Client: Which surface of the target does the binder cover?

Consultant: The modelled site is a patch of helices and adjoining loops on the signal recognition particle 19 kDa protein from Thermoprotei. Every structure and effect here is computed, and none rests on a binding measurement.

Client: The binder is a nanobody, numbered sequentially along its chain.

Target: MNFFPKRILWLSYFDPNIPRRLGRRIPKKSLIRRPRPEEILEACKSLGIKCEINKEKRYPRLWYQESFMITAYYDGKKTELIKSLLKILQNIIRK

Starting binder: EVQLVESGGGLVQAGGSLRLSCVASGIDVDLSKLAWYRQPPGNERDWVATILPVGTTYADSVKGRFTVSRDNAKNTLYLQMNSLEPEDTATYYCWDRRNKIWGQGTLVTVSS

Computed backbone of the complex, before any changes:
């Protein structure tokens, strides 16, 4: 069993339809829509990274939307993880 | 079928430099998590470095001396090794964790 540090991400990080002040951490035009939780898990699997979705926890400023917490077990930089997942998601959602 | 083929190994004097290549087929290196490992003579394979689509990590023993990069047009992963020491002598392997595929390895010998 590999014990990597937990990196907390939010689904809203990957939502092109919200402003950065509300949680977006990707360029606005980098995806055509917010990924589904299943697509996040697929991207994690592609990188051999364990990820878990918690649908009971929501991003505070977006409580009225589905903005679930993602726990990723990854020992590198969080910004690099976000960008790596984005590259995979671009292949899954928009090629 | 996924295949990884390493090359670029050889004999080099201590303090020298060498660049290893890992040519991939069946995967896109730009979208993959890949790693370099090395196996010193008579020892187990040791982790050297990992590359993701964005970002790299290194073992402490090689940090600052080794650099991983890739050329997406050639679907090739590189390991630039500088300031080589005799302790770097090993067979170097590329590893794809997702598909559980090793390359055949390339031998690097660092002489005093």
């Amino acid at each position: 069993m590999n014990f990597f540090p937990k990196r907390i991400l939010w689904l809203s990080y990957f939502d092109p339809n919200i402003p950065r002040r509300l949680g977006r951490r990707i360029p606005k035009k980098s995806l055509i829509r917010r990924p589904r939780p299943e697509e996040i898990l697929e991207a994690c699997k592609s990188l051999g990274i364990k990820c878990e979705i918690n649908k009971e926890k929501r991003y505070p400023r977006l409580w009225y939307q589905e903005s679930f917490m993602i726990t990723a077990y990854y020992d590198g930089k969080k910004t690099e993880l976000i960008k790596s997942l984005l590259k995979i998601l671009q292949n899954i959602i928009r090629k | 079928e996924v295949q990884l083929v390493e090359s670029g190994g050889g004999l080099v004097q201590a303090g020298g430099s060498l660049r290893l290549s890992c040519v991939a087929s069946g995967i896109d290196v730009d979208l993959s998590k890949l790693a370099w490992y090395r196996q010193p003579p008579g020892n187990e394979r040791d982790w050297v470095a990992t590359i993701l689509p964005v970002g790299t990590t290194y073992a402490d023993s090689v940090k600052g001396r080794f650099t991983v990069s890739r050329d997406n047009a050639k679907n090739t992963l590189y390991l630039q090794m500088n300031s080589l020491e005799p302790e770097d002598t090993a067979t170097y392997y590329c590893w794809d964790r997702r598909n559980k595929i090793w390359g055949q390895g390339t031998l690097v010998t660092v002489s005093s």

What does the first step, D30V/G55R in CDR1 and CDR2, do?

Consultant: Predicted binding is weaker. Neither the starting binder nor this variant has a reliable pose, so contacts cannot explain why.

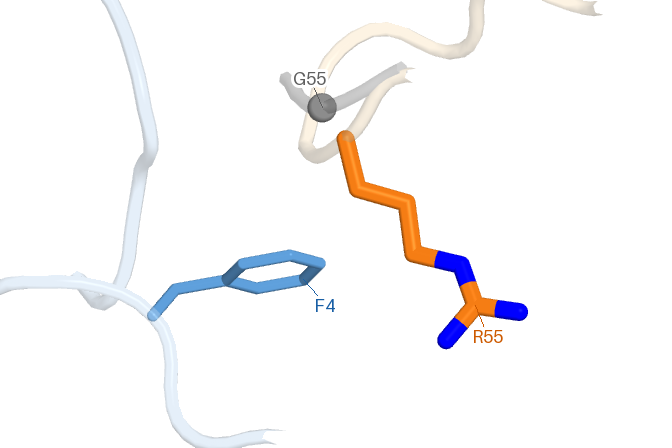
G55R near target Phe4, with the old binder overlaid on the new pose; old side chains are gray, new ones orange and target residues blue. These views use one predicted model apiece and draw its polar contacts as dashes; only those that persist from model to model count as bonds in the text.

Client: And L52K/R97P, in CDR2 and CDR3?

Consultant: The pair weakens predicted binding. The binder's placement remains uncertain, and the two swaps cannot be judged separately.

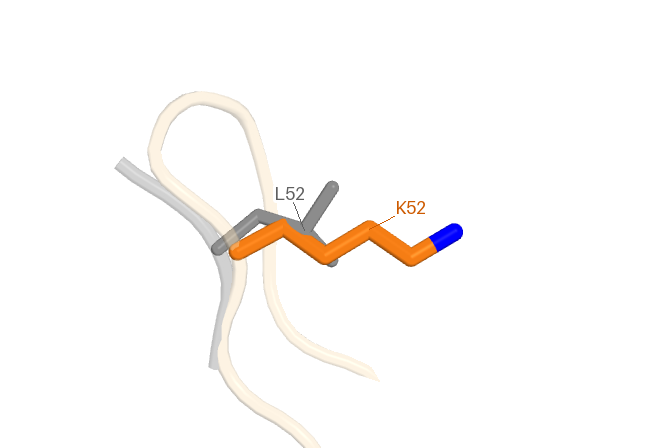
L52K, with the old binder overlaid on the new pose and no target residue near enough to draw.

Client: What about R98N in CDR3?

Consultant: Predicted binding is essentially unchanged. Trading a positive charge for a neutral amide settles no pose, and the starting binder remains the parent sequence.

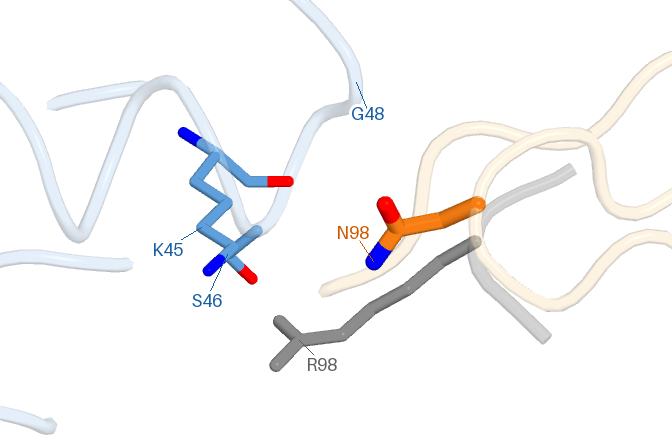
R98N with target Lys45, Ser46 and Gly48.

Client: How does V54L/T56Y in CDR2 fare?

Consultant: It gives weaker predicted binding. Both side chains grow, but without a dependable pose I cannot blame crowding.

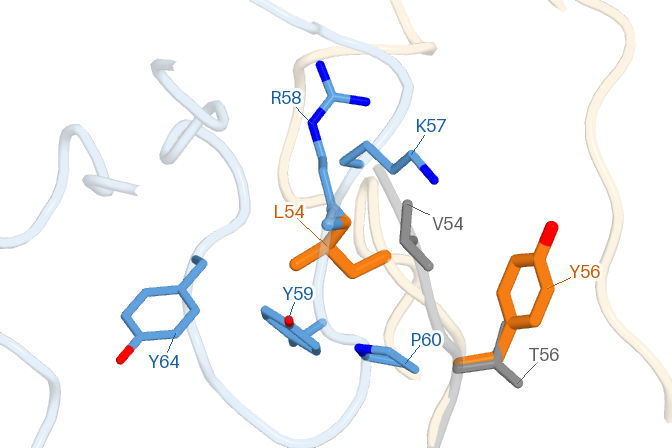
V54L/T56Y with target Arg58, Tyr59 and Tyr64, the old binder overlaid on the new pose.

Client: And G55S in that loop?

Consultant: Binding is predicted to be weaker. There is still no trustworthy interface to inspect, though even a small serine restricts the backbone more than glycine does.

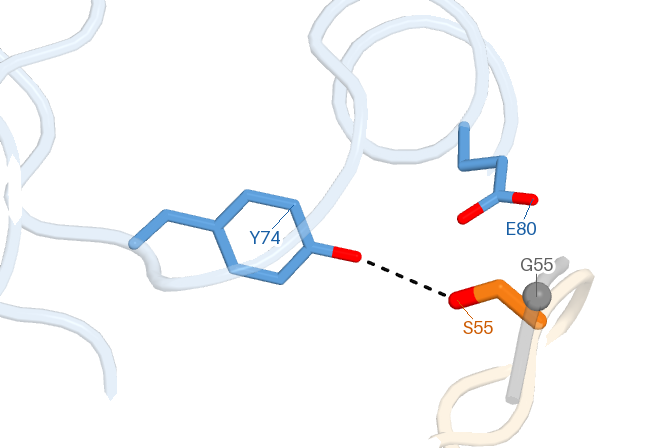
G55S with target Tyr74 and Glu80.

Client: What comes of L52M/R98P, in CDR2 and CDR3?

Consultant: Predicted binding is much stronger, and this becomes the parent sequence. A well-defined pose appears, with binder Met52 against target Tyr74 and binder Pro98 against target Ser46, Leu47 and Gly48. Flexible methionine may fit the aromatic ring while proline stiffens CDR3, but the credit belongs to the pair.

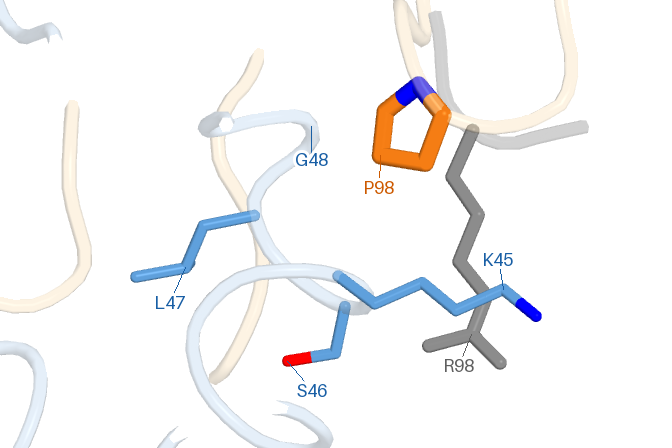
R98P with target Lys45, Ser46, Leu47 and Gly48.

Client: What happens with L31N in CDR1?

Consultant: Predicted binding becomes far weaker. Binder Leu31 rests on target Lys87, Ile88 and Asn91, whereas with asparagine the pose is no longer reliable. A short polar side chain probably cannot replace leucine's hydrophobic contact with that helix.

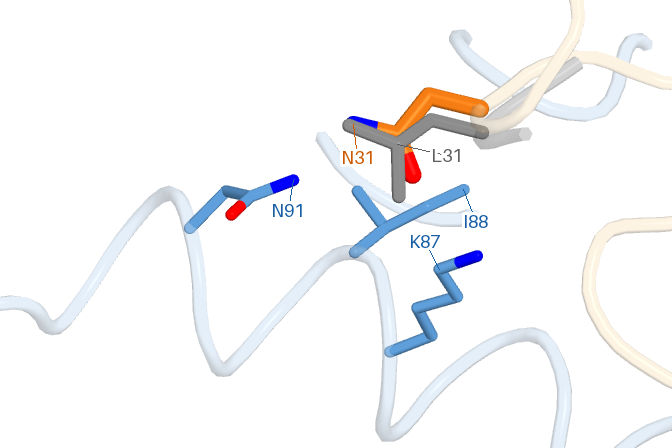
L31N with target Lys87, Ile88 and Asn91.

Client: And K33N, also in CDR1?

Consultant: This swap gives stronger predicted binding and joins the parent sequence. Binder Lys33 simply lies against target Leu47; asparagine keeps that contact and adds a hydrogen bond to the Leu47 backbone. Its short amide seems well placed for the job. Binder Arg97 also picks up target Phe4.

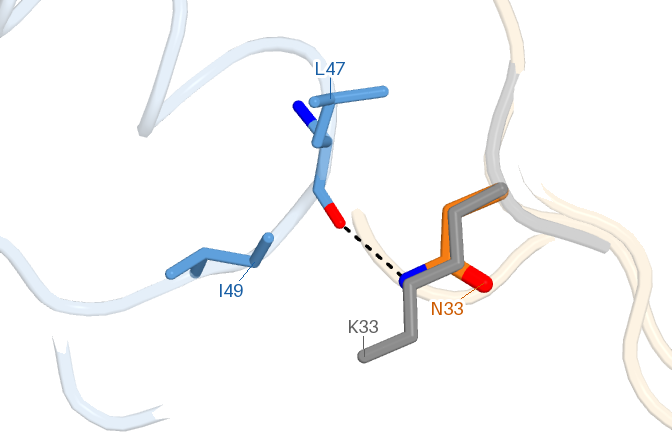
K33N with target Leu47 and Ile49.

Client: How does G55R do by itself in this parent sequence?

Consultant: Predicted binding is much weaker. Binder Gly55 only grazes target Glu80, while arginine forms a salt bridge with it, and binder Met52 reaches target Leu47. However, binder Val54 loses its backbone hydrogen bond to target Ser84. The new charge pair may come at the cost of the loop's shape.

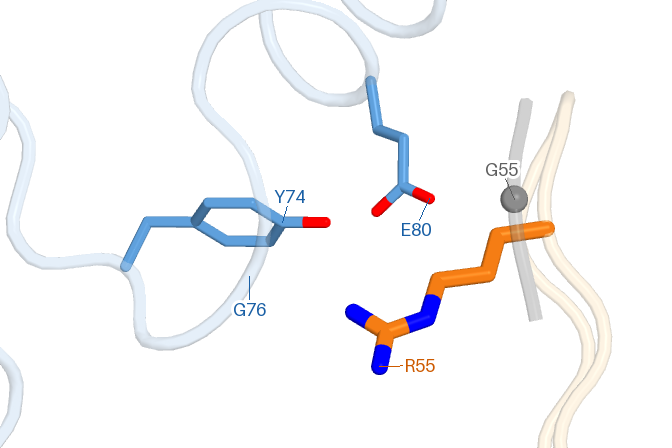
G55R with target Tyr74, Gly76 and Glu80.

Client: What about L31M in CDR1?

Consultant: It leaves predicted binding about level, so the parent sequence keeps leucine. Methionine still covers target Lys87 and Ile88 but misses Asn91. Hydrophobic contact with the first two is probably what counts.

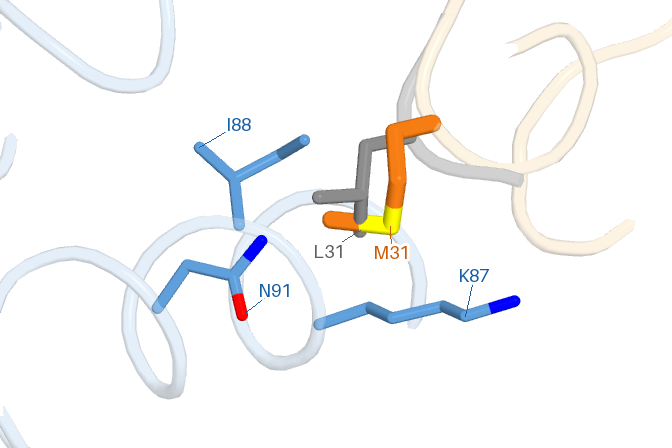
L31M with target Lys87, Ile88 and Asn91.

Client: And G55P in CDR2?

Consultant: Far weaker binding is predicted. Proline presses on target Glu80, and binder Met52 again gains target Leu47, so the contacts do not explain the drop. Since serine and arginine also do worse here, I infer that the loop needs glycine's small size or backbone freedom.

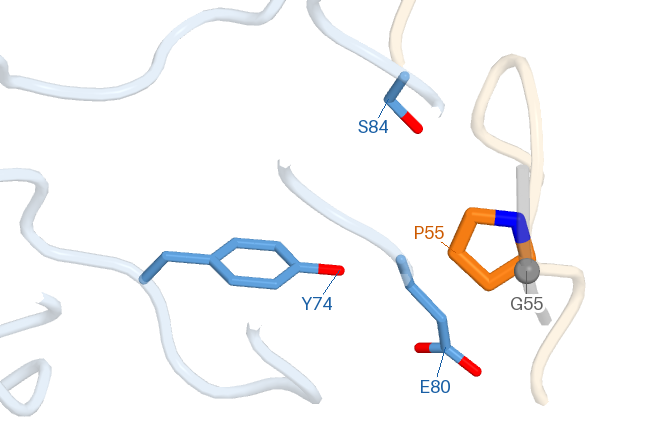
G55P with target Tyr74, Glu80 and Ser84.

Client: What does D30E/N33I do in CDR1?

Consultant: Together they make predicted binding weaker. Glutamate preserves binder Asp30's salt bridge with target Lys87. Isoleucine touches target Leu47 and Ile49 but cannot make asparagine's hydrogen bond. Binder Leu31 also loses target Asn91, and binder Val54 stops packing against target Glu80 and Ser84. The missing hydrogen bond is a plausible cause, though this step does not isolate it.

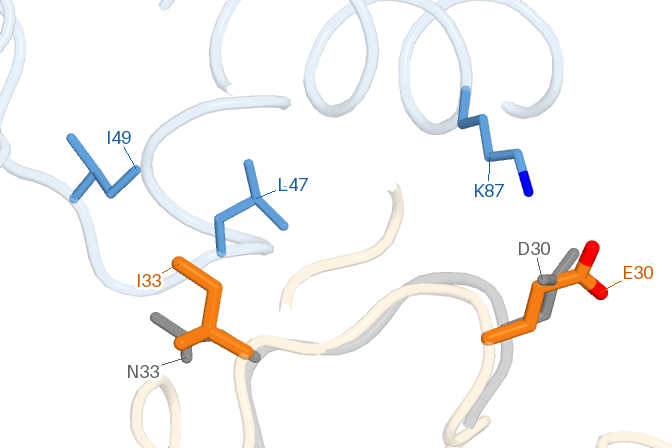
D30E/N33I with target Leu47, Ile49 and Lys87.

Client: And G55R/R97Q, across CDR2 and CDR3?

Consultant: Predicted binding ends up much weaker. Binder Arg55 again pairs with target Glu80, and the hydrogen bond from binder Val54 to target Ser84 again disappears. Binder residue 97 moves from target Phe4 to Gly48. G55R alone already carries a large penalty, so this says little about glutamine.

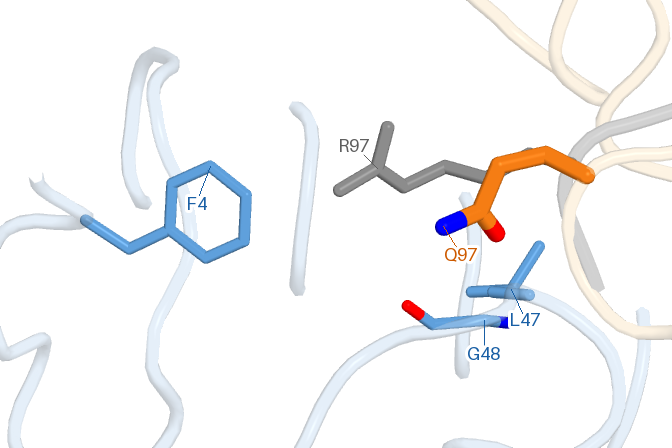
R97Q with target Phe4, Leu47 and Gly48.

Client: How about V54K in CDR2?

Consultant: The prediction is for far weaker binding. Binder Val54 nestles against target Glu80, Lys83 and Ser84, with its backbone hydrogen-bonded to Ser84. Lysine merely brushes Glu80, and binder Leu31 loses target Asn91. A long, charged side chain seems a poor fit for this snug spot beside a target lysine.

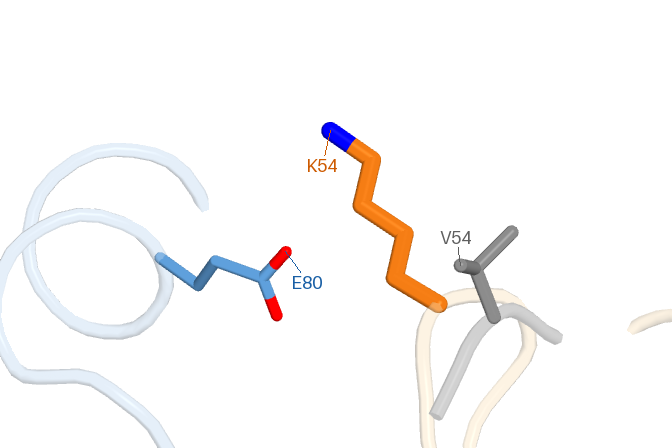
V54K with target Glu80, the old binder overlaid on the new pose.

Client: What is the effect of V54I/G55D there?

Consultant: Predicted binding is again much weaker. Isoleucine keeps only target Lys83 among valine's partners, and the hydrogen bond is gone. Aspartate puts a negative charge against target Glu80, while binder Met52 gains target Leu47. Repulsion, extra bulk and the loss of glycine could all contribute.

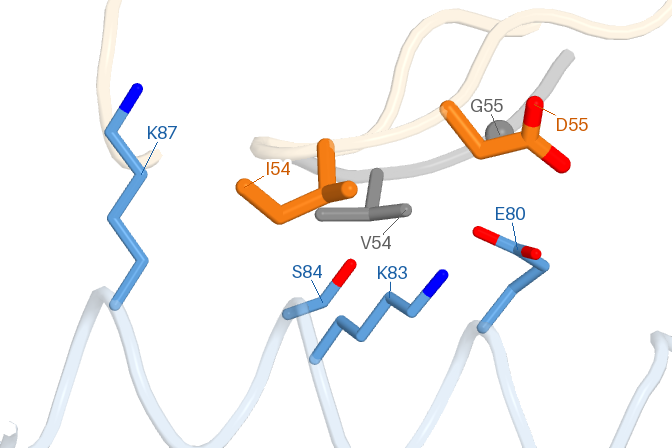
V54I/G55D with target Glu80, Lys83, Ser84 and Lys87.

Client: And P53E/P98S, in CDR2 and CDR3?

Consultant: These swaps leave predicted binding far weaker. In the parent sequence, binder Pro53 sits against target Leu47, Ser84 and Lys87, and binder Pro98 against target Ser46 and Leu47. The variant has no dependable pose. The rings probably supply both rigidity and nonpolar surface, but their shares cannot be separated.

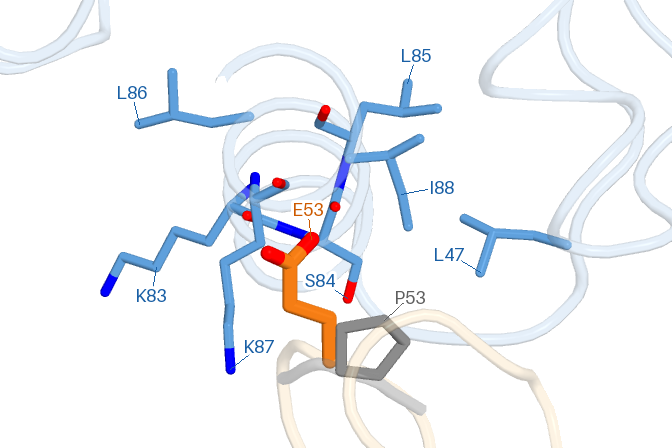
P53E with target Leu47, Ser84 and Lys87, the variant overlaid on the earlier design's pose.

Client: What does D30I do in CDR1?

Consultant: Predicted binding hardly changes, and the parent sequence stands. Binder Asp30's salt bridge to target Lys87 goes, and isoleucine finds no lasting contact. Meanwhile binder Val54 gains Lys87, and the binder's framework Arg70 no longer sits close to that like charge. These changes may offset the loss.

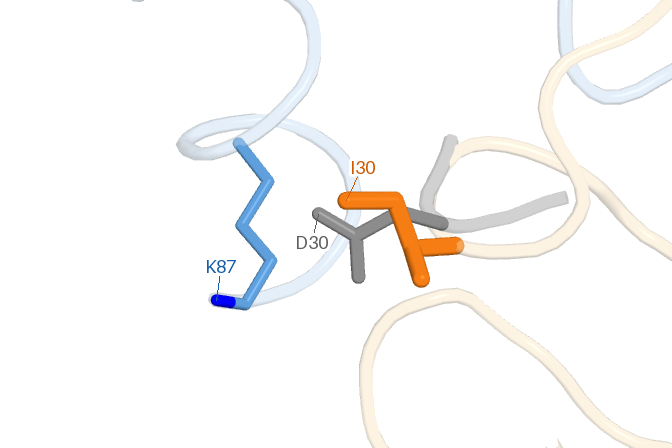
D30I with target Lys87.

Client: Which design is best overall?

Consultant: The one carrying K33N/L52M/R98P. Its predicted binding is much stronger than the starting binder's, and its modelled interface is well defined.

Final binder: EVQLVESGGGLVQAGGSLRLSCVASGIDVDLSNLAWYRQPPGNERDWVATIMPVGTTYADSVKGRFTVSRDNAKNTLYLQMNSLEPEDTATYYCWDRPNKIWGQGTLVTVSS

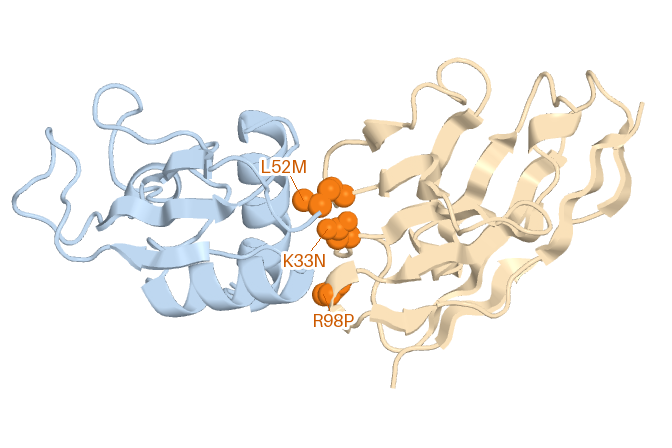
The whole final complex, with the target pale blue, the binder pale orange and side chains that differ from the start as orange spheres.

Client: So what does this target want from a binder?

Consultant: The predictions favor close, largely nonpolar packing around target Leu47 and along the helix from Glu80 to Asn91, supported by hydrogen bonds. On the binder, that means leucine or methionine at 31 against target Lys87 and Ile88, asparagine at 33 for the target's Leu47 backbone, and compact valine at 54, whose backbone bonds to target Ser84. They favor binder Met52 and Pro98 as a pair, with Pro53 and Gly55 retained. Binder Arg97 touches target Phe4, but its value is not isolated, and binder Asp30's salt bridge appears dispensable.

They argue against asparagine at binder position 31, lysine at 54, removing both prolines, and replacing Gly55, even to gain a salt bridge.